User: The target is a tetratricopeptide repeat protein from Nonomuraea wenchangensis, possibly a single domain: MRAYREALRRCPDDRAALSLLGLQLIETGRAAEAVSLLVKVAGGRSRDADLLLVLGTAQLATEPERGRRTLARFLAVAPAGHPAVPRIRDLLLHPVPRYRLNVGT

The starting binder is a nanobody: QVQLQESGGGLVQAGGSLRLSCAGSGRISDAFVMAWFRQAPGKEREFVSSIFVGSGSTVYRDSVKGRFTIARDNAANAVYLQMNSLKPEDTAVYYCAAIIFLGRDNYWGQGTQVTVSS

This is the structural model for those sequences.
Amino acid sequence: MRAYREALRRCPDDRAALSLLGLQLIETGRAAEAVSLLVKVAGGRSRDADLLLVLGTAQLATEPERGRRTLARFLAVAPAGHPAVPRIRDLLLHPVPRYRLNVGT
Amino acid sequence: QVQLQESGGGLVQAGGSLRLSCAGSGRISDAFVMAWFRQAPGKEREFVSSIFVGSGSTVYRDSVKGRFTIARDNAANAVYLQMNSLKPEDTAVYYCAAIIFLGRDNYWGQGTQVTVSS
Repeated sequence: MRAYREALRRCPDDRAALSLLGLQLIETGRAAEAVSLLVKVAGGRSRDADLLLVLGTAQLATEPERGRRTLARFLAVAPAGHPAVPRIRDLLLHPVPRYRLNVGT
Repeated sequence: QVQLQESGGGLVQAGGSLRLSCAGSGRISDAFVMAWFRQAPGKEREFVSSIFVGSGSTVYRDSVKGRFTIARDNAANAVYLQMNSLKPEDTAVYYCAAIIFLGRDNYWGQGTQVTVSS
């Protein structure tokens, strides 16, 4: 867990590195910090599918309706074979008050 | 269910090369992220490299950039770590990890020993 943070600390502008750090924050129950980290680079016009996936997942824990909108953007830009697409489509079809991801409140 | 098995470790002289492989049973093709970590005796496990399966984007620990390359072989359903210009400080057990579903499903292999002699 700490190994992710240290390795990624030196590359703050790398969107892949930031997405990986955001994923680690979600896994440790720090979803609000993941949102703060990622919203700066995601912007309203971002087309980075992996970035939107991690940001949207973190937002589900903090602002659920915004998280669902971000994940809809992920679906709009994700490549056809992206491994998360089937699960995100299923998630957005159901109003889910409890989410099984390990996210902080 | 995913089971991961690393291979390709061994003993090598400083400046040498090794190629690690990570093969998975089950749904390794469904992984969101594949990653390599390492742990030296008496130290904490540290991140080495990752690849986002969907985009192909890669991340490297700074100390291995330019020396190590992570790659995925879709045909072989495997992930590789090409390690060049090896140094004694690269000596560790190397672990493959897979994240299948965001925020929940982390799977680890048993590890493969890499030893770099002076």

Where do they meet?

Expert: On a largely helical face, where target Leu20, Leu23, Leu53 and Val54 offer hydrophobic surface among polar residues such as Glu27, Asp50, His82 and Arg87. Numbering is sequential along each chain, not an antibody scheme. Every structure and binding verdict here comes from computation rather than experiment.

User: Binder Gly54 grazes target Pro79, His82 and Pro83, while binder Asn106 hydrogen-bonds to target Glu27. Should I expect Gly54Ala with Asn106Asp to boost binding?

Expert: Yes, a boost is predicted, and this becomes the working design. Ala54 rests against target His82, while Asp106 sits near the like-charged Glu27. Binder Phe101 and Leu102 gain contacts with target Ala84 and Arg87, respectively. Added packing may outweigh the repulsion, but neither mutation is tested alone.

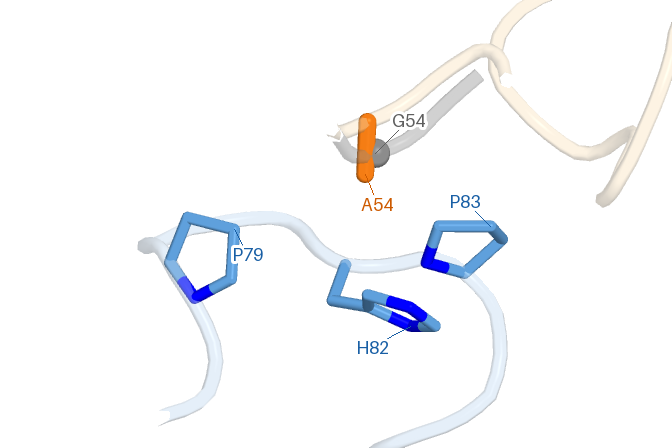
Gly54Ala beside target Pro79, His82 and Pro83, with the old residue gray, the new orange and the target's blue. Throughout, dashed lines are the polar contacts of just the one model drawn; the text follows the consensus of the predictions, so the two can differ.

User: Binder Phe52, in CDR2, lies against target Ala16, Ser19, Leu20 and Asp50. Would Phe52Leu make binding worse or better?

Expert: Worse, in the model. Leucine keeps only Ala16 and Leu20, and two salt bridges and a hydrogen bond disappear elsewhere. It probably fills the space less fully than the ring.

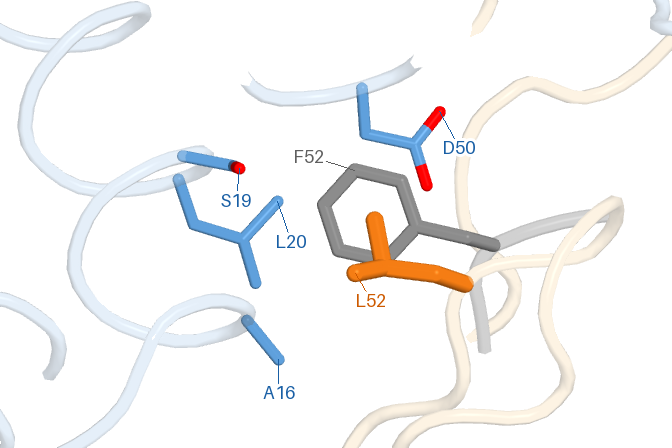
Phe52Leu with target Ala16, Ser19, Leu20 and Asp50.

User: At that same spot, does Phe52Tyr give the target a stronger partner than the working design?

Expert: No, a far weaker one is predicted. Tyrosine touches target Ala16, Leu20 and Asp50 and hydrogen-bonds to the backbone of the first two, but loses Ser19. Accommodating the hydroxyl may cost more than those bonds repay.

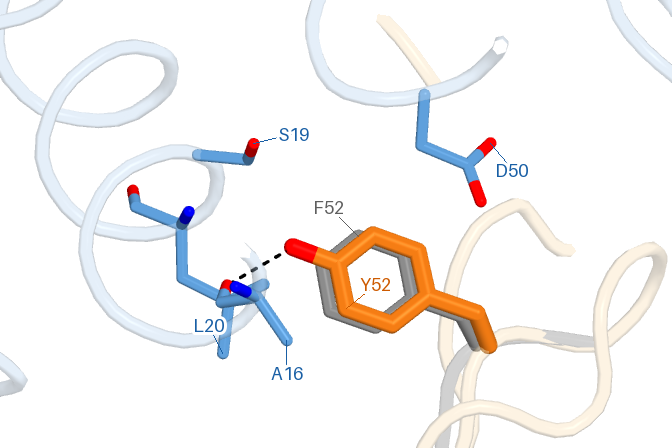
Phe52Tyr with target Ala16, Ser19, Leu20 and Asp50.

User: Binder Ser55, also in CDR2, hydrogen-bonds to target Asp50. Does Ser55Thr leave affinity unchanged?

Expert: No, predicted affinity actually increases, so Thr55 joins the working design. It keeps the bond and adds packing against target Asp50 and Pro79, although binder Phe37 leaves target Tyr4. The extra methyl probably improves the fit without sacrificing the hydroxyl.

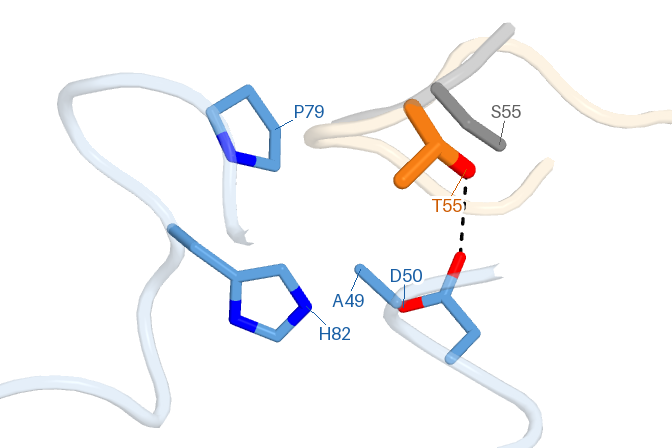
Ser55Thr with target Ala49, Asp50, Pro79 and His82.

User: Binder Phe32, in CDR1, contacts target Leu23, Asp50, Leu53, Val54 and His82; binder Ser57 skims target Ala16. Is Phe32Arg with Ser57Val likely to strengthen binding?

Expert: No, it is expected to weaken it greatly. No reliable binding arrangement emerges. A charge in this largely hydrophobic patch is a plausible cause, though the mutations are not separated.

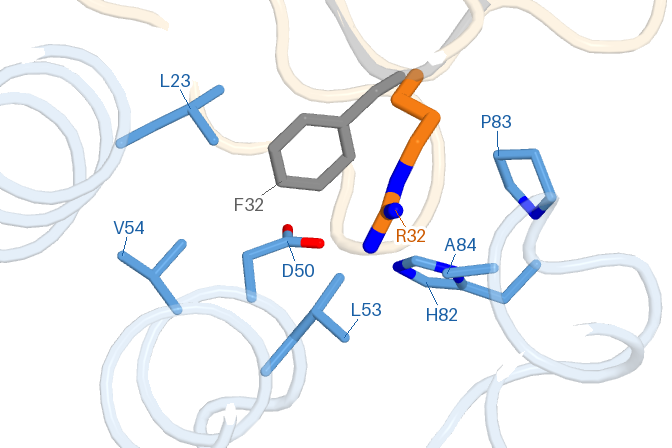
Phe32Arg, overlaid on the earlier design's pose, with target Leu23, Leu53, Val54 and His82.

User: Characterise the outcome of Phe52Lys, which replaces the ring against target Ala16 and Leu20.

Expert: Severely impaired binding is predicted, with no dependable pose. A flexible, charged chain probably substitutes poorly for a flat hydrophobic one.

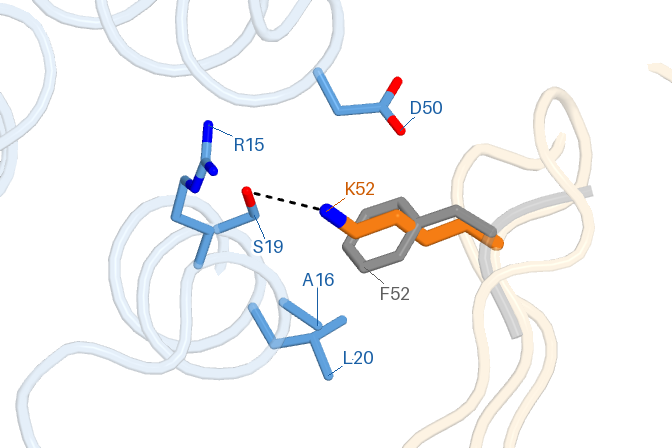
Phe52Lys with target Arg15, Ala16, Leu20 and Asp50.

User: Would Phe32Tyr, at the ring touching target Leu53 and Val54, make binding worse or better?

Expert: Worse, by prediction. Tyrosine loses target Val54 while keeping the ring's other partners. Its hydroxyl may shift the ring within the hydrophobic patch.

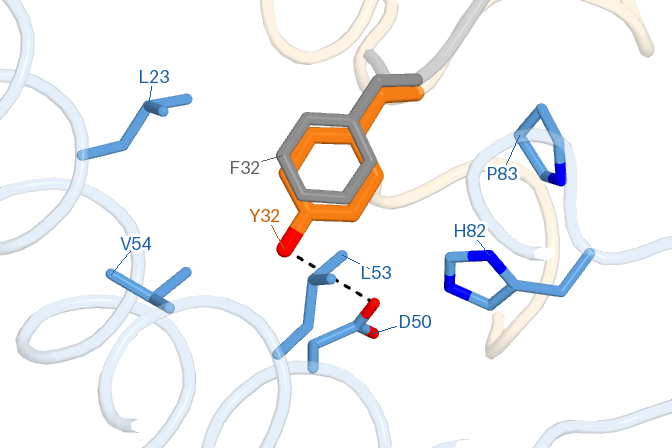
Phe32Tyr with target Leu23, Leu53, Val54 and His82.

User: Binder Leu102, in CDR3, now leans on target Arg87. Does Leu102Tyr boost binding?

Expert: No, expect a steep decline. Tyrosine keeps Arg87 and adds target Leu101, but neighbouring binder Phe101 loses target Ala84. The larger ring may displace the loop.

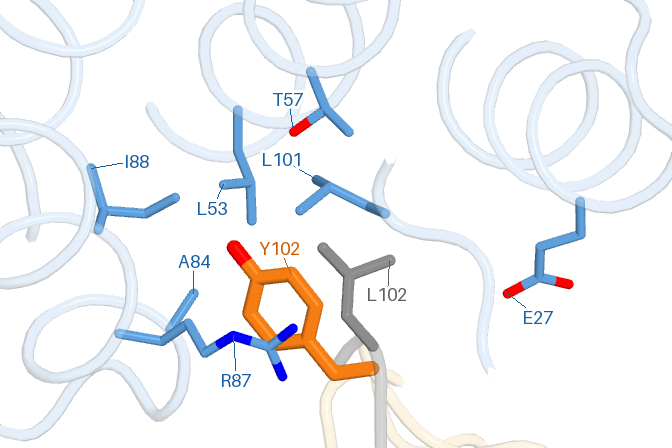
Leu102Tyr with target Ala84, Arg87 and Leu101.

User: Does Leu102Ile, at that same Arg87 contact, give the target a stronger partner?

Expert: No, a much weaker one in the model. Isoleucine trades Arg87 for target Leu23, Ile26 and Thr57, and binder Val33 loses target Leu20. Branching near the backbone may reposition the loop, though the contacts do not explain so large a drop.

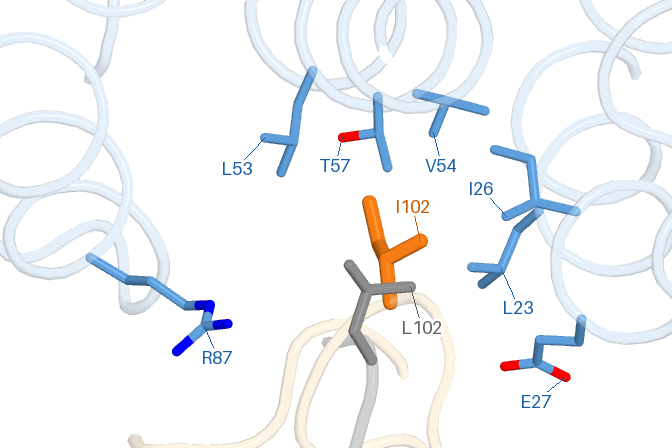
Leu102Ile with target Leu23, Ile26, Thr57 and Arg87.

User: Binder Phe52 still touches target Ala16, Ser19, Leu20 and Asp50. With Thr55 present, does Phe52Leu leave affinity intact?

Expert: No, predicted affinity drops sharply, and this time the binder cannot be placed with confidence. The ring seems necessary in both backgrounds.

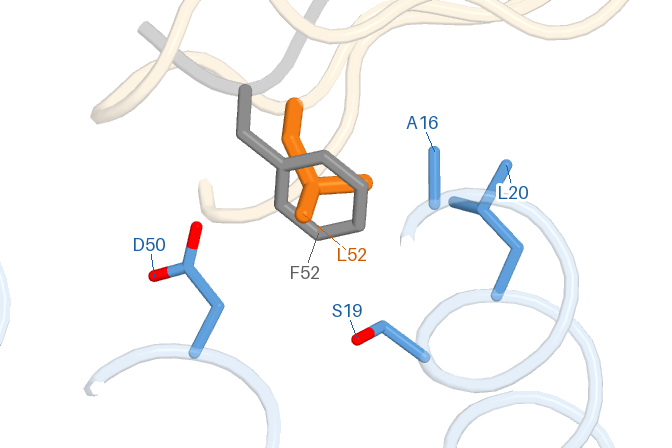
Phe52Leu beside target Ala16, Ser19, Leu20 and Asp50.

User: Binder Phe32 reaches from target Leu23 to His82, and binder Ser57 hardly meets target Ala16. Is Phe32Met with Ser57Val likely to strengthen binding?

Expert: No, it is predicted to weaken it greatly. Methionine keeps target Leu23, Asp50 and Leu53 but loses Val54 and His82, while binder Val57 stays peripheral. Losing the ring's breadth may be responsible, but valine could contribute.

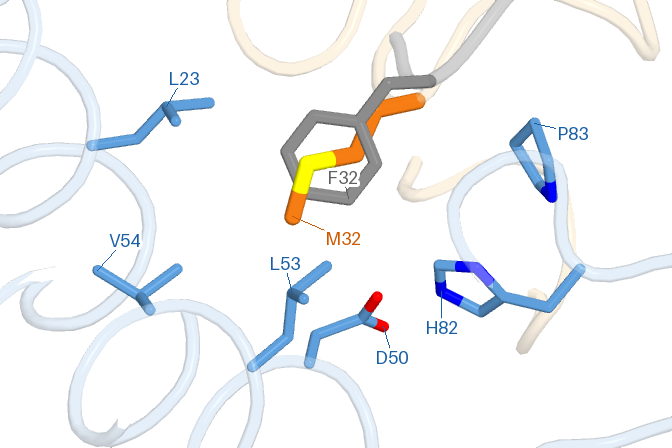
Phe32Met with target Leu23, Leu53, Val54 and His82.

User: Binder Ala31 and Ser57 only brush target Pro83 and Ala16, respectively. Characterise the outcome of Ala31Leu with Ser57His.

Expert: Computed binding is severely impaired, and the variant finds no convincing pose. One or both positions may lack room for a larger side chain.

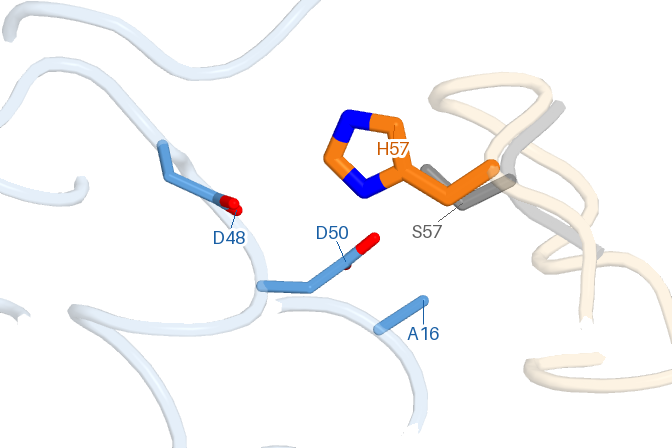
Ser57His with target Ala16, Asp48 and Asp50.

User: Binder Ala54 touches target His82, and binder Thr55 engages target Asp50 and Pro79. Should I expect Ala54Val with Thr55Ser to boost binding?

Expert: No, expect a decline. The valine reaches both Pro79 and His82, and binder Asp106 gains a salt bridge with target Arg2, but serine scarcely contacts Asp50. The lost hydrogen bond and packing probably matter, consistent with threonine's earlier advantage, although valine's effect is not isolated.

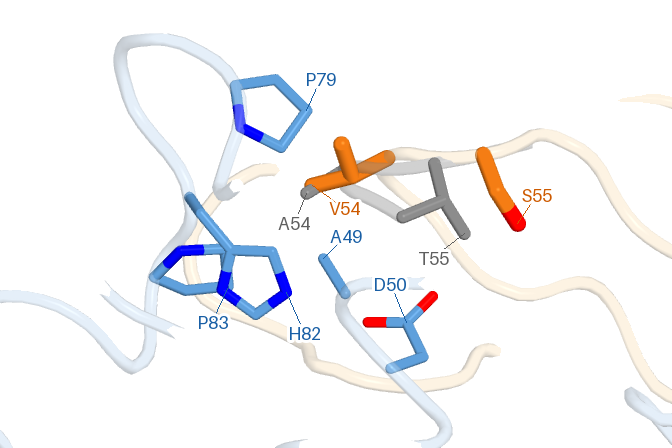
Ala54Val and Thr55Ser with target Asp50, Pro79 and His82.

User: Binder Thr58 grazes target Ala16, one of Phe52's partners. Would Phe52Asn with Thr58Phe make binding worse or better?

Expert: Far worse, by prediction, with no trustworthy pose. Small, polar asparagine probably cannot replace the ring's packing, and the added bulk at 58 may also interfere.

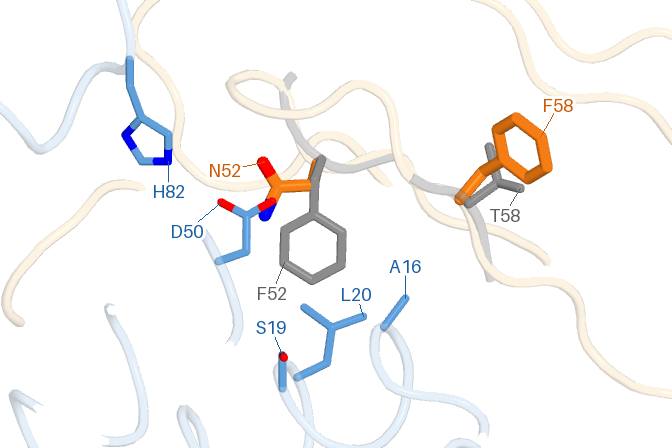
Phe52Asn and Thr58Phe, overlaid on the earlier design's pose, with target Ala16, Leu20 and Asp50.

User: Binder Phe101, in CDR3, nestles against target Leu23, Leu53, Thr57 and Ala84. Does Phe101Leu, together with Phe52Asp at the contact with target Leu20 and Asp50, make a stronger partner?

Expert: No, a far weaker one is predicted, and its placement is uncertain. Aspartate may repel target Asp50, and both aromatic rings are gone, so the blame cannot be divided.

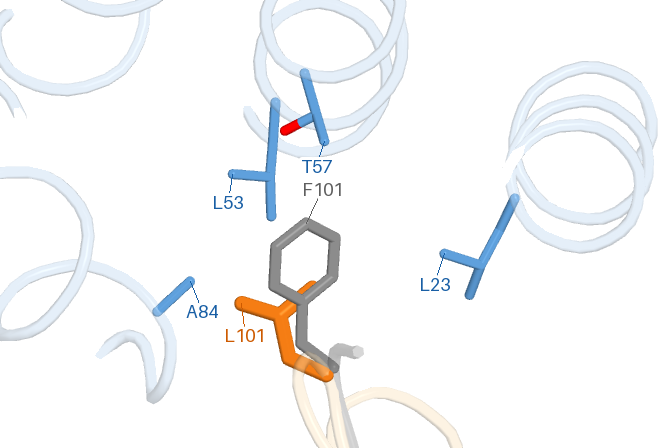
Phe101Leu, overlaid on the earlier design's pose, with target Leu23, Leu53, Thr57 and Ala84.

User: Binder Ser50 skims target Leu20, and binder Thr55 hydrogen-bonds to target Asp50. Does Ser50Thr with Thr55Lys leave affinity intact?

Expert: No, modelled affinity falls steeply. Thr50 settles against Leu20, while Lys55 forms a salt bridge with target Asp48 but gives up Asp50 and Pro79. The new charge pair may not repay threonine's close fit, though either mutation could be responsible.

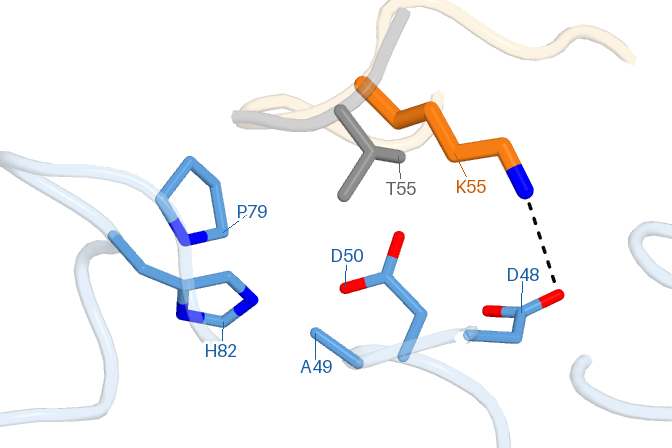
Thr55Lys with target Asp48, Asp50 and Pro79.

User: Is Phe101Ser, replacing the ring against target Leu23, Leu53, Thr57 and Ala84, likely to strengthen binding?

Expert: No, it is expected to weaken it greatly, leaving no reliable pose. Serine is probably too small and polar to cover that surface.

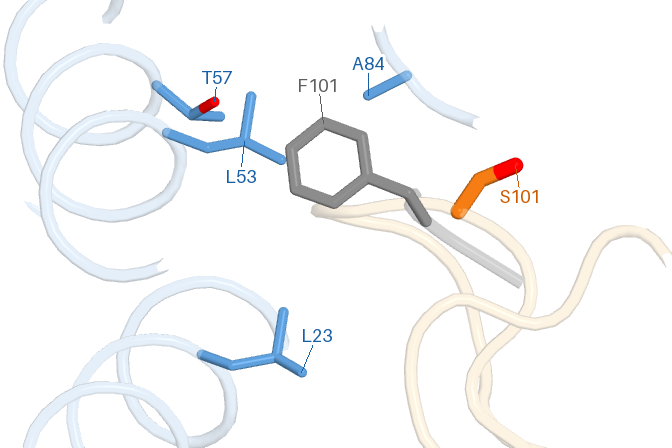
Phe101Ser with target Leu23, Leu53, Thr57 and Ala84.

User: Which design comes out best?

Expert: The one carrying Gly54Ala, Ser55Thr and Asn106Asp: QVQLQESGGGLVQAGGSLRLSCAGSGRISDAFVMAWFRQAPGKEREFVSSIFVATGSTVYRDSVKGRFTIARDNAANAVYLQMNSLKPEDTAVYYCAAIIFLGRDDYWGQGTQVTVSS

It is predicted to bind far better than the start, with moderate confidence in the modelled interface.

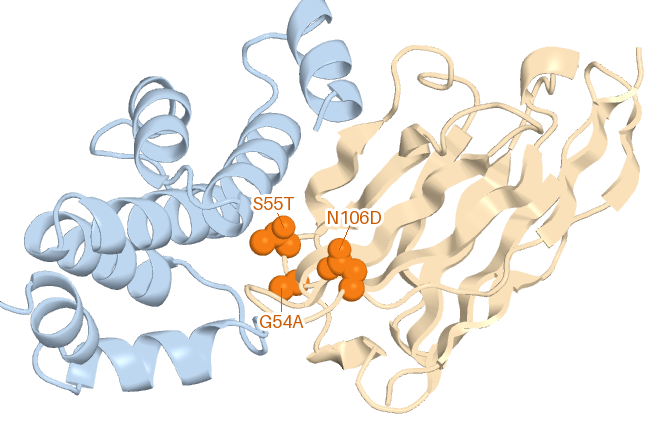
The final complex, target pale blue and binder pale orange, with side chains that differ from the start as orange spheres.

User: What does this target want from a binder?

Expert: The predictions favor three binder phenylalanines: Phe32 against target Leu23, Leu53, Val54 and His82; Phe52 against target Ala16 and Leu20; and Phe101 against target Leu23, Leu53, Thr57 and Ala84. They also favor leucine at binder 102, beside target Arg87, and threonine at binder 55, which both hydrogen-bonds to target Asp50 and touches Pro79. Binder Ala54 fits against target His82, though its benefit is not separated from Asp106's. Framework Arg61 and Asp62 form salt bridges with target Glu6 and Arg10, but no variant tests them.

The predictions argue against shrinking the three rings or making them polar or charged, even by a single hydroxyl at 32 or 52. They also disfavor tyrosine or isoleucine at 102, and variants that trade Thr55's close fit for new contacts elsewhere.